The target is a periplasmic protein from Campylobacterota, possibly a single domain of it.

Target sequence: MKIKYLYILLLAPLLSFAELNIEKVNEALSSIESDKKLSYFSNNKSLMTKLKITKTDSIKKADILLFPKNKSSKKIIIVDSYSELKKDKKSIGAIYVKKGRTQIMFVDERLKKNGLRISNSKYRINECNLNPICFLNLTK

Starting nanobody, numbered sequentially along the chain: DVQLVESGGGLVQPGGSLRLSCAASESIANVIFVAWYRQGPGEQRELVAVIGMDGDAAYADSVKGRFTISRDNAKNMVYLLMSNLRPEDTAVYYCNRDFGEPWGQGTQVTVSS

Modelled complex:
């Protein structure tokens, strides 16, 4: 009896902190709007089986790369860290886990440059949200 | 939602120092910006300092070199260290976050001889 409760207790924290919230990721990706149907590529096959987006096995055919290992392609990307979102202008957004929470953000100006928009405002940020100096100048 | 509460204000002589604190009700690890504002008597609220998620910071010209903003995500705290204080720094100081959260009550700083 005690062993069962200990086992359950140990599993719950791991599940809570380690994984992306797939429902939130699907919600965010489905809210990206375009004139054409978007296709996605990722090397993370396990993740891709869980997503309800349109998929391709070809980087060449993909509109968007999810979490690419090689960023030499000119394709737009979604990165897995806040620091990469700041650094790589090809990134339209970031999806990652921090402190047990799934973080999802898309940069409005970068979406617009690529003919995209996101309808769900809780996932939308501005370029100035990535730059304290830019933010300071807006309030002048 | 994260709630932010200001403290650490007081009466200080010109040239003195104070450290203001901004205590968060929950983790700030994922809060993109925390900013300090101030409002002097009869004045509009103005931005003083801002700190990003990676610890990068920016300052209003009026406080650059005298004020330092920092964040301690482990303690859920943001600080404003104010040095070489001047009478014109007298104001109510507020901390706020990146998505237009409601204003707190602030903390009064008075610089007077």
């Amino acid at each position: 009896m005690k062993i069962k409760y200990l086992y359950i207790l140990l599993l719950a924290p791991l599940l809570s902190f380690a994984e992306l919230n797939i429902e939130k990721v699907n919600e965010a990706l489905s809210s990206i709007e375009s004139d054409k149907k978007l296709s996605y590529f990722s090397n993370n096959k396990s993740l891709m089986t869980k997503l309800k987006i349109t998929k391709t096995d070809s980087i060449k055919k993909a509109d968007i790369l999810l979490f690419p290992k090689n960023k030499s392609s000119k394709k737009i990307i979604i990165v897995d860290s806040y620091s990469e979102l700041k650094k790589d202008k090809k990134s339209i957004g970031a999806i990652y886990v921090k402190k047990g929470r799934t973080q999802i953000m898309f940069v409005d100006e970068r979406l617009k440059k690529n003919g995209l928009r996101i309808s769900n405002s809780k996932y939308r940020i501005n370029e100035c949200n990535l730059n304290p100096i830019c933010f300071l100048n807006l309030t002048k | 939602d994260v709630q932010l509460v200001e403290s650490g204000g007081g009466l200080v002589q010109p040239g003195g120092s104070l450290r203001l604190s901004c205590a968060a009700s929950e983790s700030i690890a994922n809060v993109i910006f925390v900013a300090w504002y101030r409002q002097g008597p009869g004045e509009q609220r103005e931005l003083v300092a801002v700190i990003g998620m990676d610890g990068d910071a920016a300052y209003a010209d009026s406080v650059k070199g005298r004020f330092t903003i920092s964040r301690d995500n482990a303690k859920n705290m943001v600080y404003l260290l104010m040095s070489n204080l001047r009478p014109e720094d007298t104001a109510v100081y507020y901390c706020n976050r990146d998505f237009g959260e409601p204003w707190g009550q602030g903390t009064q700083v008075t610089v007077s001889s």

All structures and binding outcomes here come from computation, and none has been measured.

## Variant 1: N30F+V50T

Against the starting design, N30F+V50T is predicted to leave the nanobody a far poorer binder. Its N30, in CDR1, hydrogen-bonds to the backbone of target K98 and rests against K98 and Q103, while its V50, in CDR2, touches target P132 and F135. Phenylalanine cannot make that hydrogen bond, and threonine brings a hydroxyl to a nonpolar patch. Either could be responsible, and the variant has no reliable pose to inspect.

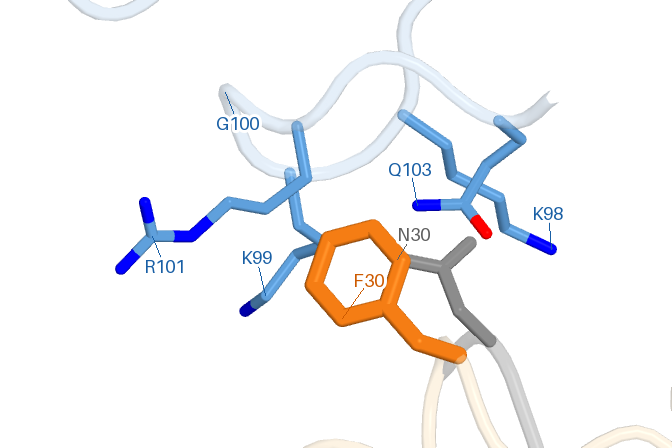
N30F laid onto the earlier pose near target K98 and Q103, with the old side chain gray, the new one orange and target residues blue. Throughout, dashed lines are the polar contacts of just the one model drawn; a bond that most other predictions lack is treated as absent in the text.

## Variant 2: A29Y+D56I

The A29Y+D56I variant is modelled to bind much less tightly than the working design, still the starting sequence. Binder A29 lies against target K99 and makes a backbone hydrogen bond to K98. Binder D56 forms a salt bridge with target K86 and touches P132. No dependable placement emerges, but tyrosine may crowd CDR1, and isoleucine cannot pair with a lysine's charge.

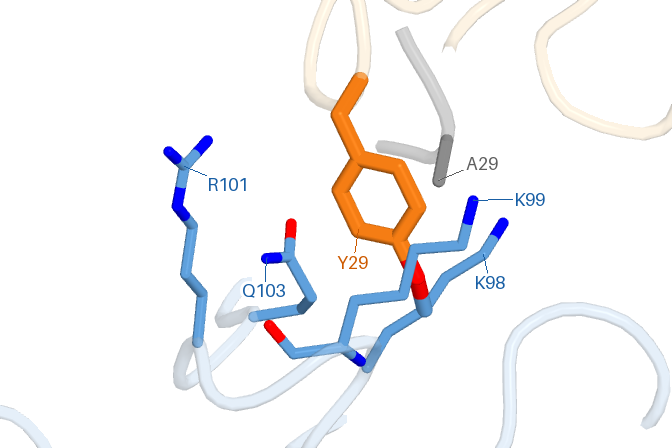
A29Y beside target K98, K99, R101 and Q103.

## Variant 3: M53E

Swapping in M53E is expected to make a much weaker binder. The methionine, in CDR2, lies against target Y82, and glutamate leaves the pose uncertain. A flexible, nonpolar thioether suits an aromatic ring, and a carboxylate is probably a poor substitute.

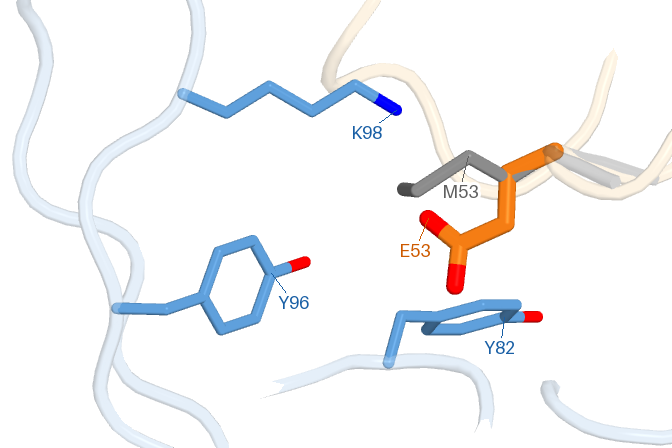
M53E laid onto the earlier pose, with target Y82, Y96 and K98.

## Variant 4: N30T+D56S

N30T+D56S pushes predicted binding sharply downward. Both replacements are polar, yet the complex cannot be placed with confidence. Threonine may not reach the backbone of target K98 as asparagine does, and serine lacks the charge to pair with target K86. Their effects cannot be separated.

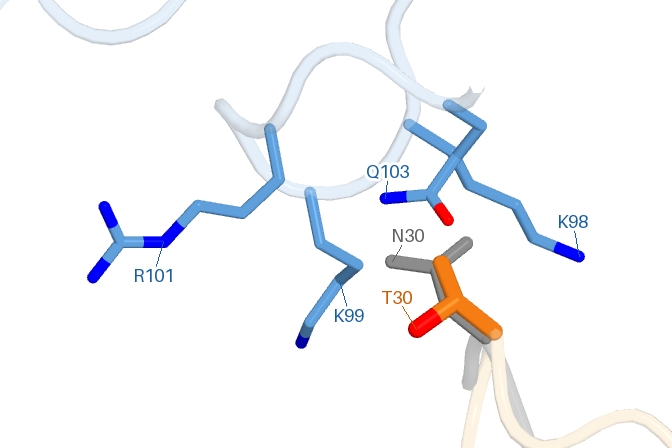
N30T laid onto the earlier pose, with target K98, K99, R101 and Q103.

## Variant 5: M53N+D54R

Carrying M53N+D54R, the nanobody is predicted to bind far more weakly than the working design. Both original residues touch target Y82, and D54 also forms a salt bridge with target K86. The new pose is unresolved. Asparagine plausibly covers the ring poorly, and arginine would bring a positive charge toward the lysine.

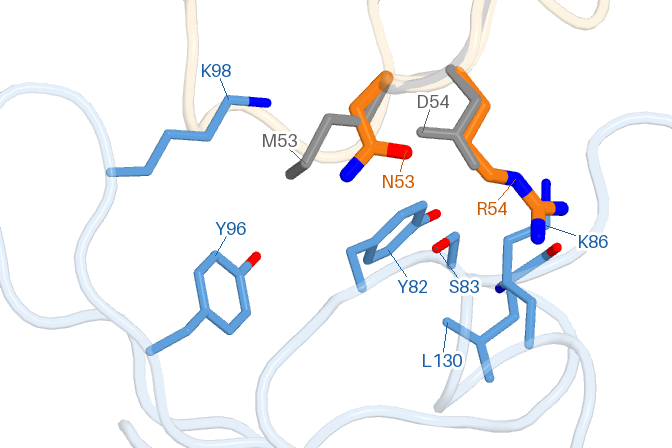
M53N+D54R laid onto the earlier pose, near target Y82 and K86.

## Variant 6: S27Q+N30S

For predicted binding, S27Q+N30S is harmful, though less so than the earlier mutations. Binder S27 only grazes target K99, so the likelier cost is losing the hydrogen bond from N30 to target K98. That remains an inference, since the mutations come together and give no trustworthy pose.

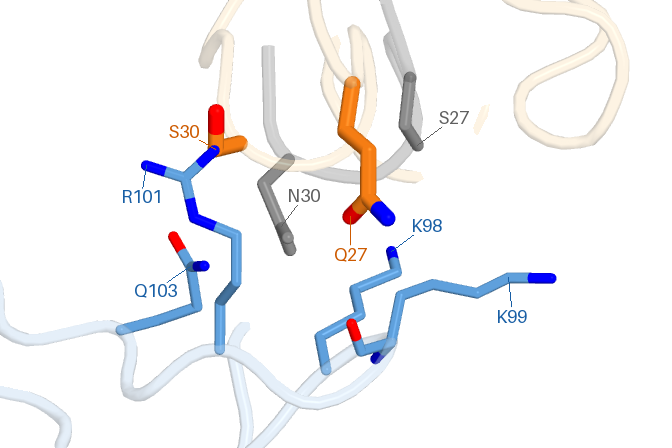
S27Q+N30S beside target K98, K99, R101 and Q103.

## Variant 7: M53I

Against the working design, M53I is predicted to leave a far poorer binder, again without a settled pose. Isoleucine is nonpolar like methionine, but shorter and branched near the backbone. Together with M53E, this suggests that the site by target Y82 needs methionine's reach and shape as well as its hydrophobicity.

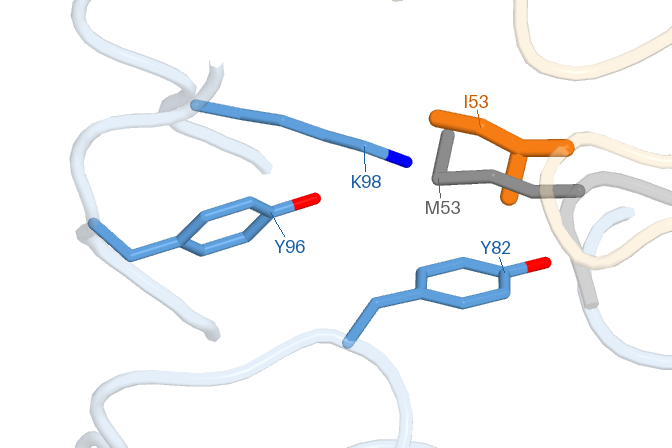
M53I beside target Y82, Y96 and K98.

## Variant 8: D98E+F99G

The D98E+F99G variant is modelled to bind more tightly, and it becomes the working design. In CDR3, binder D98 brushes target N129 and binder F99 rests on target I125, whereas neither replacement holds a steady contact. The contacts therefore do not explain the gain. Glycine may let the loop settle more comfortably, but neither mutation is tested alone.

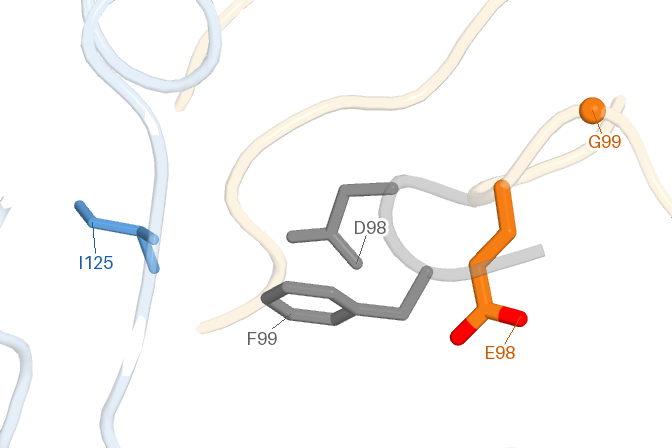
D98E+F99G with target I125.

## Variant 9: N30D+E98F

Swapping in N30D+E98F is expected to weaken binding greatly, and no clear pose results. Aspartate has asparagine's shape but lacks the amide NH2 that can donate a hydrogen bond to the backbone of target K98. Binder E98 has no steady contact to lose, although an aromatic ring there could disturb CDR3.

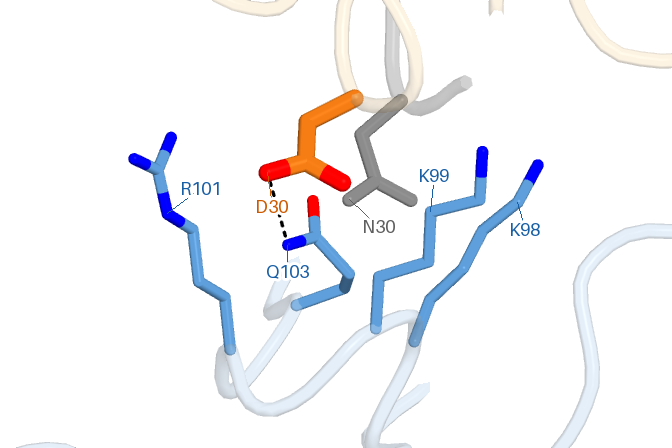
N30D beside target K98, K99, R101 and Q103.

## Variant 10: D56P+A57P

D56P+A57P drives computed binding steeply downward. Binder D56 pairs with target K86 and touches P132, which binder A57 only skims. The variant's placement is uncertain. Consecutive prolines remove the charge and restrict the backbone, so they may distort CDR2 as well.

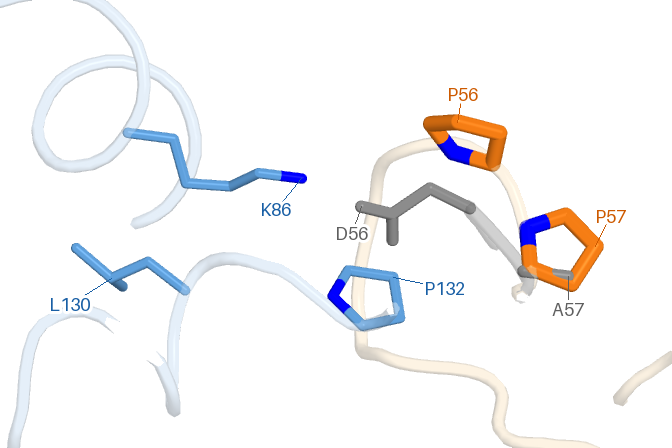
D56P+A57P laid onto the earlier pose, with target K86, L130 and P132.

## Variant 11: F33L

Carrying F33L, the nanobody is predicted to be a stronger binder, and the mutation joins the working design. The CDR1 phenylalanine touches target C128, N129, P132 and F135. Leucine keeps only F135, while neighbouring binder I32 gains contact with target M105. A smaller nonpolar side chain may let CDR1 seat better against this helical surface, despite touching less of it.

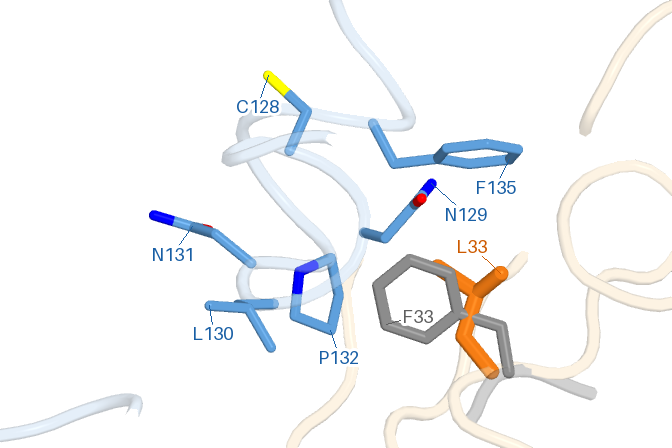
F33L beside target C128, N129, P132 and F135.

## Variant 12: G100K

For predicted binding, G100K is essentially inconsequential, and it is not kept. Neither glycine nor lysine at this CDR3 position contacts the target consistently. A salt bridge between binder E26 and target R101 disappears, which suggests that this pairing contributes little.

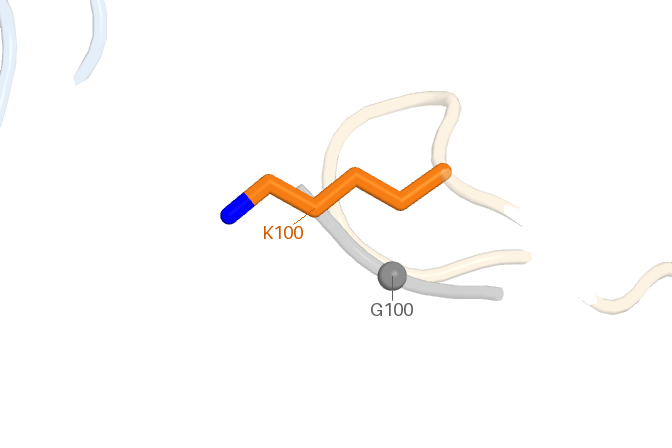
G100K, with no target residue near enough to draw.

## Variant 13: I51F+E98Y

Against the working design, I51F+E98Y is predicted to leave a much poorer binder. Binder I51 scarcely reaches target P132, and binder E98 by now rests against target N129. With no reliable pose, the cause is open. Phenylalanine could disrupt the nanobody's own packing beneath CDR2, or tyrosine could crowd the target helix.

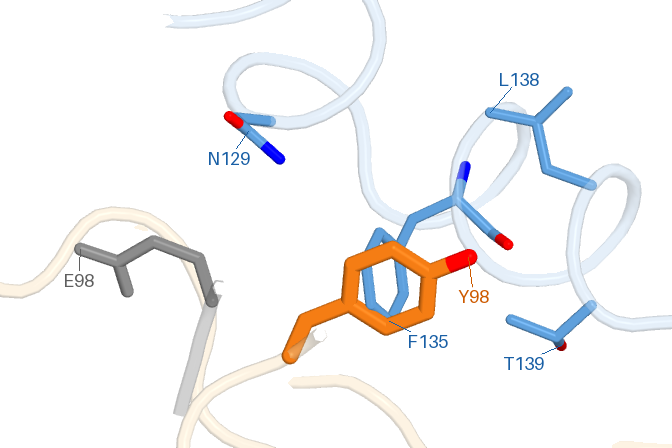
E98Y laid onto the earlier pose, with target N129, F135, L138 and T139.

## Variant 14: V50L+I51T

The V50L+I51T variant is modelled to bind far less tightly than the working design. Binder L50 keeps valine's contacts with target P132 and F135 and adds L136, binder L33 gains P132, and T51 loses isoleucine's faint touch on that proline. These contacts do not account for so large a drop. Leucine may fit awkwardly, or threonine may weaken the support under CDR2.

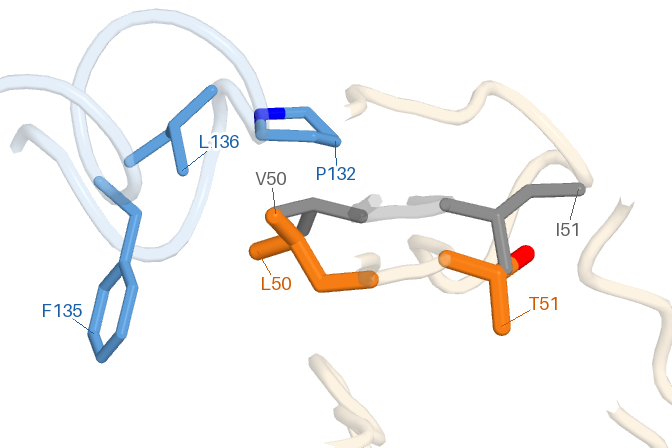
V50L+I51T beside target P132, F135 and L136.

## Variant 15: A35L+D54S

Swapping in A35L+D54S is expected to leave an about equally good binder, and the pair is not adopted. Binder S54 gives up the salt bridge with target K86 and only grazes Y82, while L35 settles against target F135, which alanine hardly reaches. Binder V50 also gains target L136, binder E98 gains F135, and binder D61 forms a salt bridge with target K140. The gains may offset the loss, or the D54 bridge may matter little.

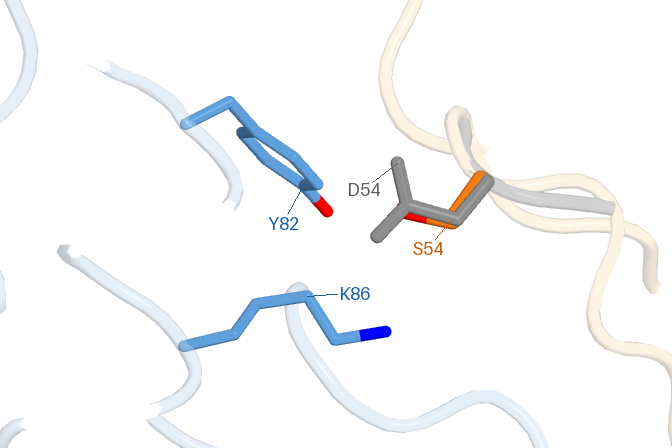
D54S beside target Y82 and K86.

## Variant 16: S27N+I32L

S27N+I32L pushes predicted binding upward, and both mutations enter the working design. Binder N27 reaches target K99, with which serine has no steady contact at this stage. Binder L32 keeps isoleucine's contacts with target Y82, M105 and I125 but lets go of N129, and binder L33 gains target P132. The added reach at 27, a better fit at 32, or both may be responsible.

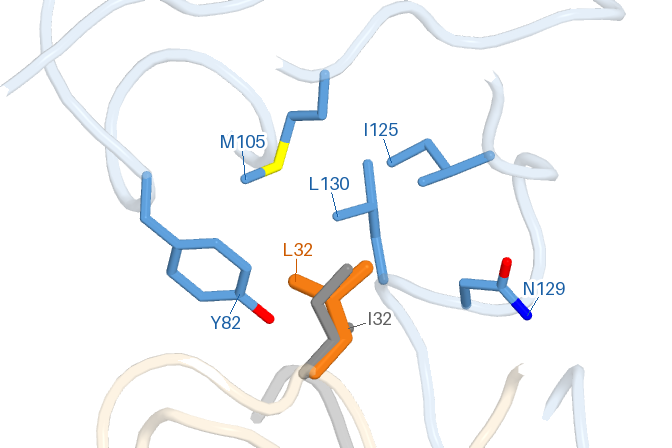
I32L among target Y82, M105, I125, N129 and L130.

## Variant 17: L32S

Carrying L32S, the nanobody is predicted to be far weaker than the working design. Serine loses leucine's contacts with target Y82, M105 and I125 and merely brushes N129. The backbone hydrogen bond from binder A29 to target K98 also goes. Filling this hydrophobic site thus appears to help hold the rest of CDR1 in place.

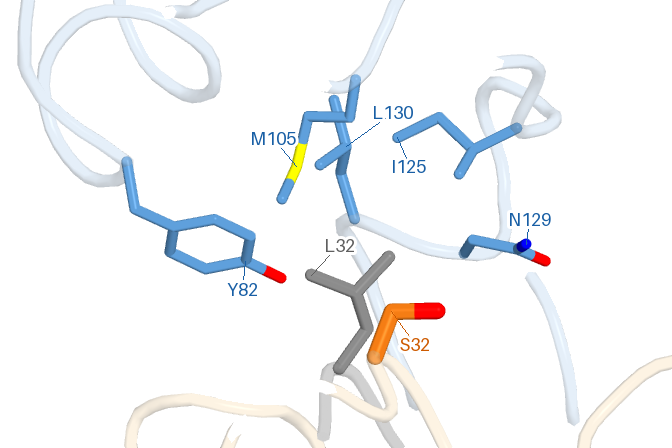
L32S among target Y82, M105, I125, N129 and L130.

## The resulting design

The best design is variant 16, which carries S27N+I32L+F33L+D98E+F99G. It is predicted to bind far better than the starting nanobody, with a confidently modelled interface.

Final sequence: DVQLVESGGGLVQPGGSLRLSCAASENIANVLLVAWYRQGPGEQRELVAVIGMDGDAAYADSVKGRFTISRDNAKNMVYLLMSNLRPEDTAVYYCNREGGEPWGQGTQVTVSS

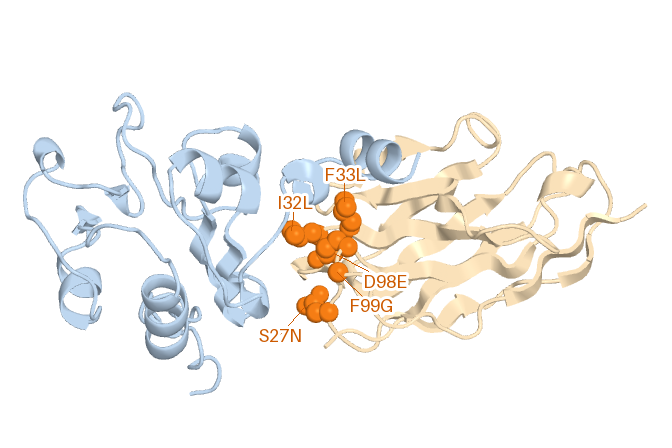
The final complex, with the target pale blue, the binder pale orange and side chains that differ from the start as orange spheres.

## What this target wants

The predictions favor an interface carried mainly by CDR1 and CDR2. Single mutations give the clearest guidance. Binder position 32 needs a sizeable aliphatic side chain against target Y82, M105 and I125, and serine is costly there. Leucine is preferred over phenylalanine at 33, beside target N129, P132 and F135. Methionine at 53, against target Y82, is favored over both glutamate and isoleucine.

Paired mutations support more tentative advice. Keep binder A29 and N30 for their hydrogen bonds to target K98, with N27 alongside K99, and keep binder D56 opposite target K86. Every variant that replaces A29, N30 or D56 is predicted to bind worse. Serine at 54 is tolerated, at least alongside A35L.

The target's helical patch of P132, I133, F135, L136 and T139 meets nonpolar binder residues L47, V50 and A58, of which L47 and A58 are never varied. CDR3 contributes little direct contact, and the predictions favor E98 with G99 there.

The mutations to approach with caution are aromatics at binder 29, 30, 51 or 98, arginine at 54, prolines at 56 and 57, and even modest changes at 50 and 51, although each is seen only in combination. Extra contact alone is a poor guide to predicted binding on this surface, where fit appears to count for more.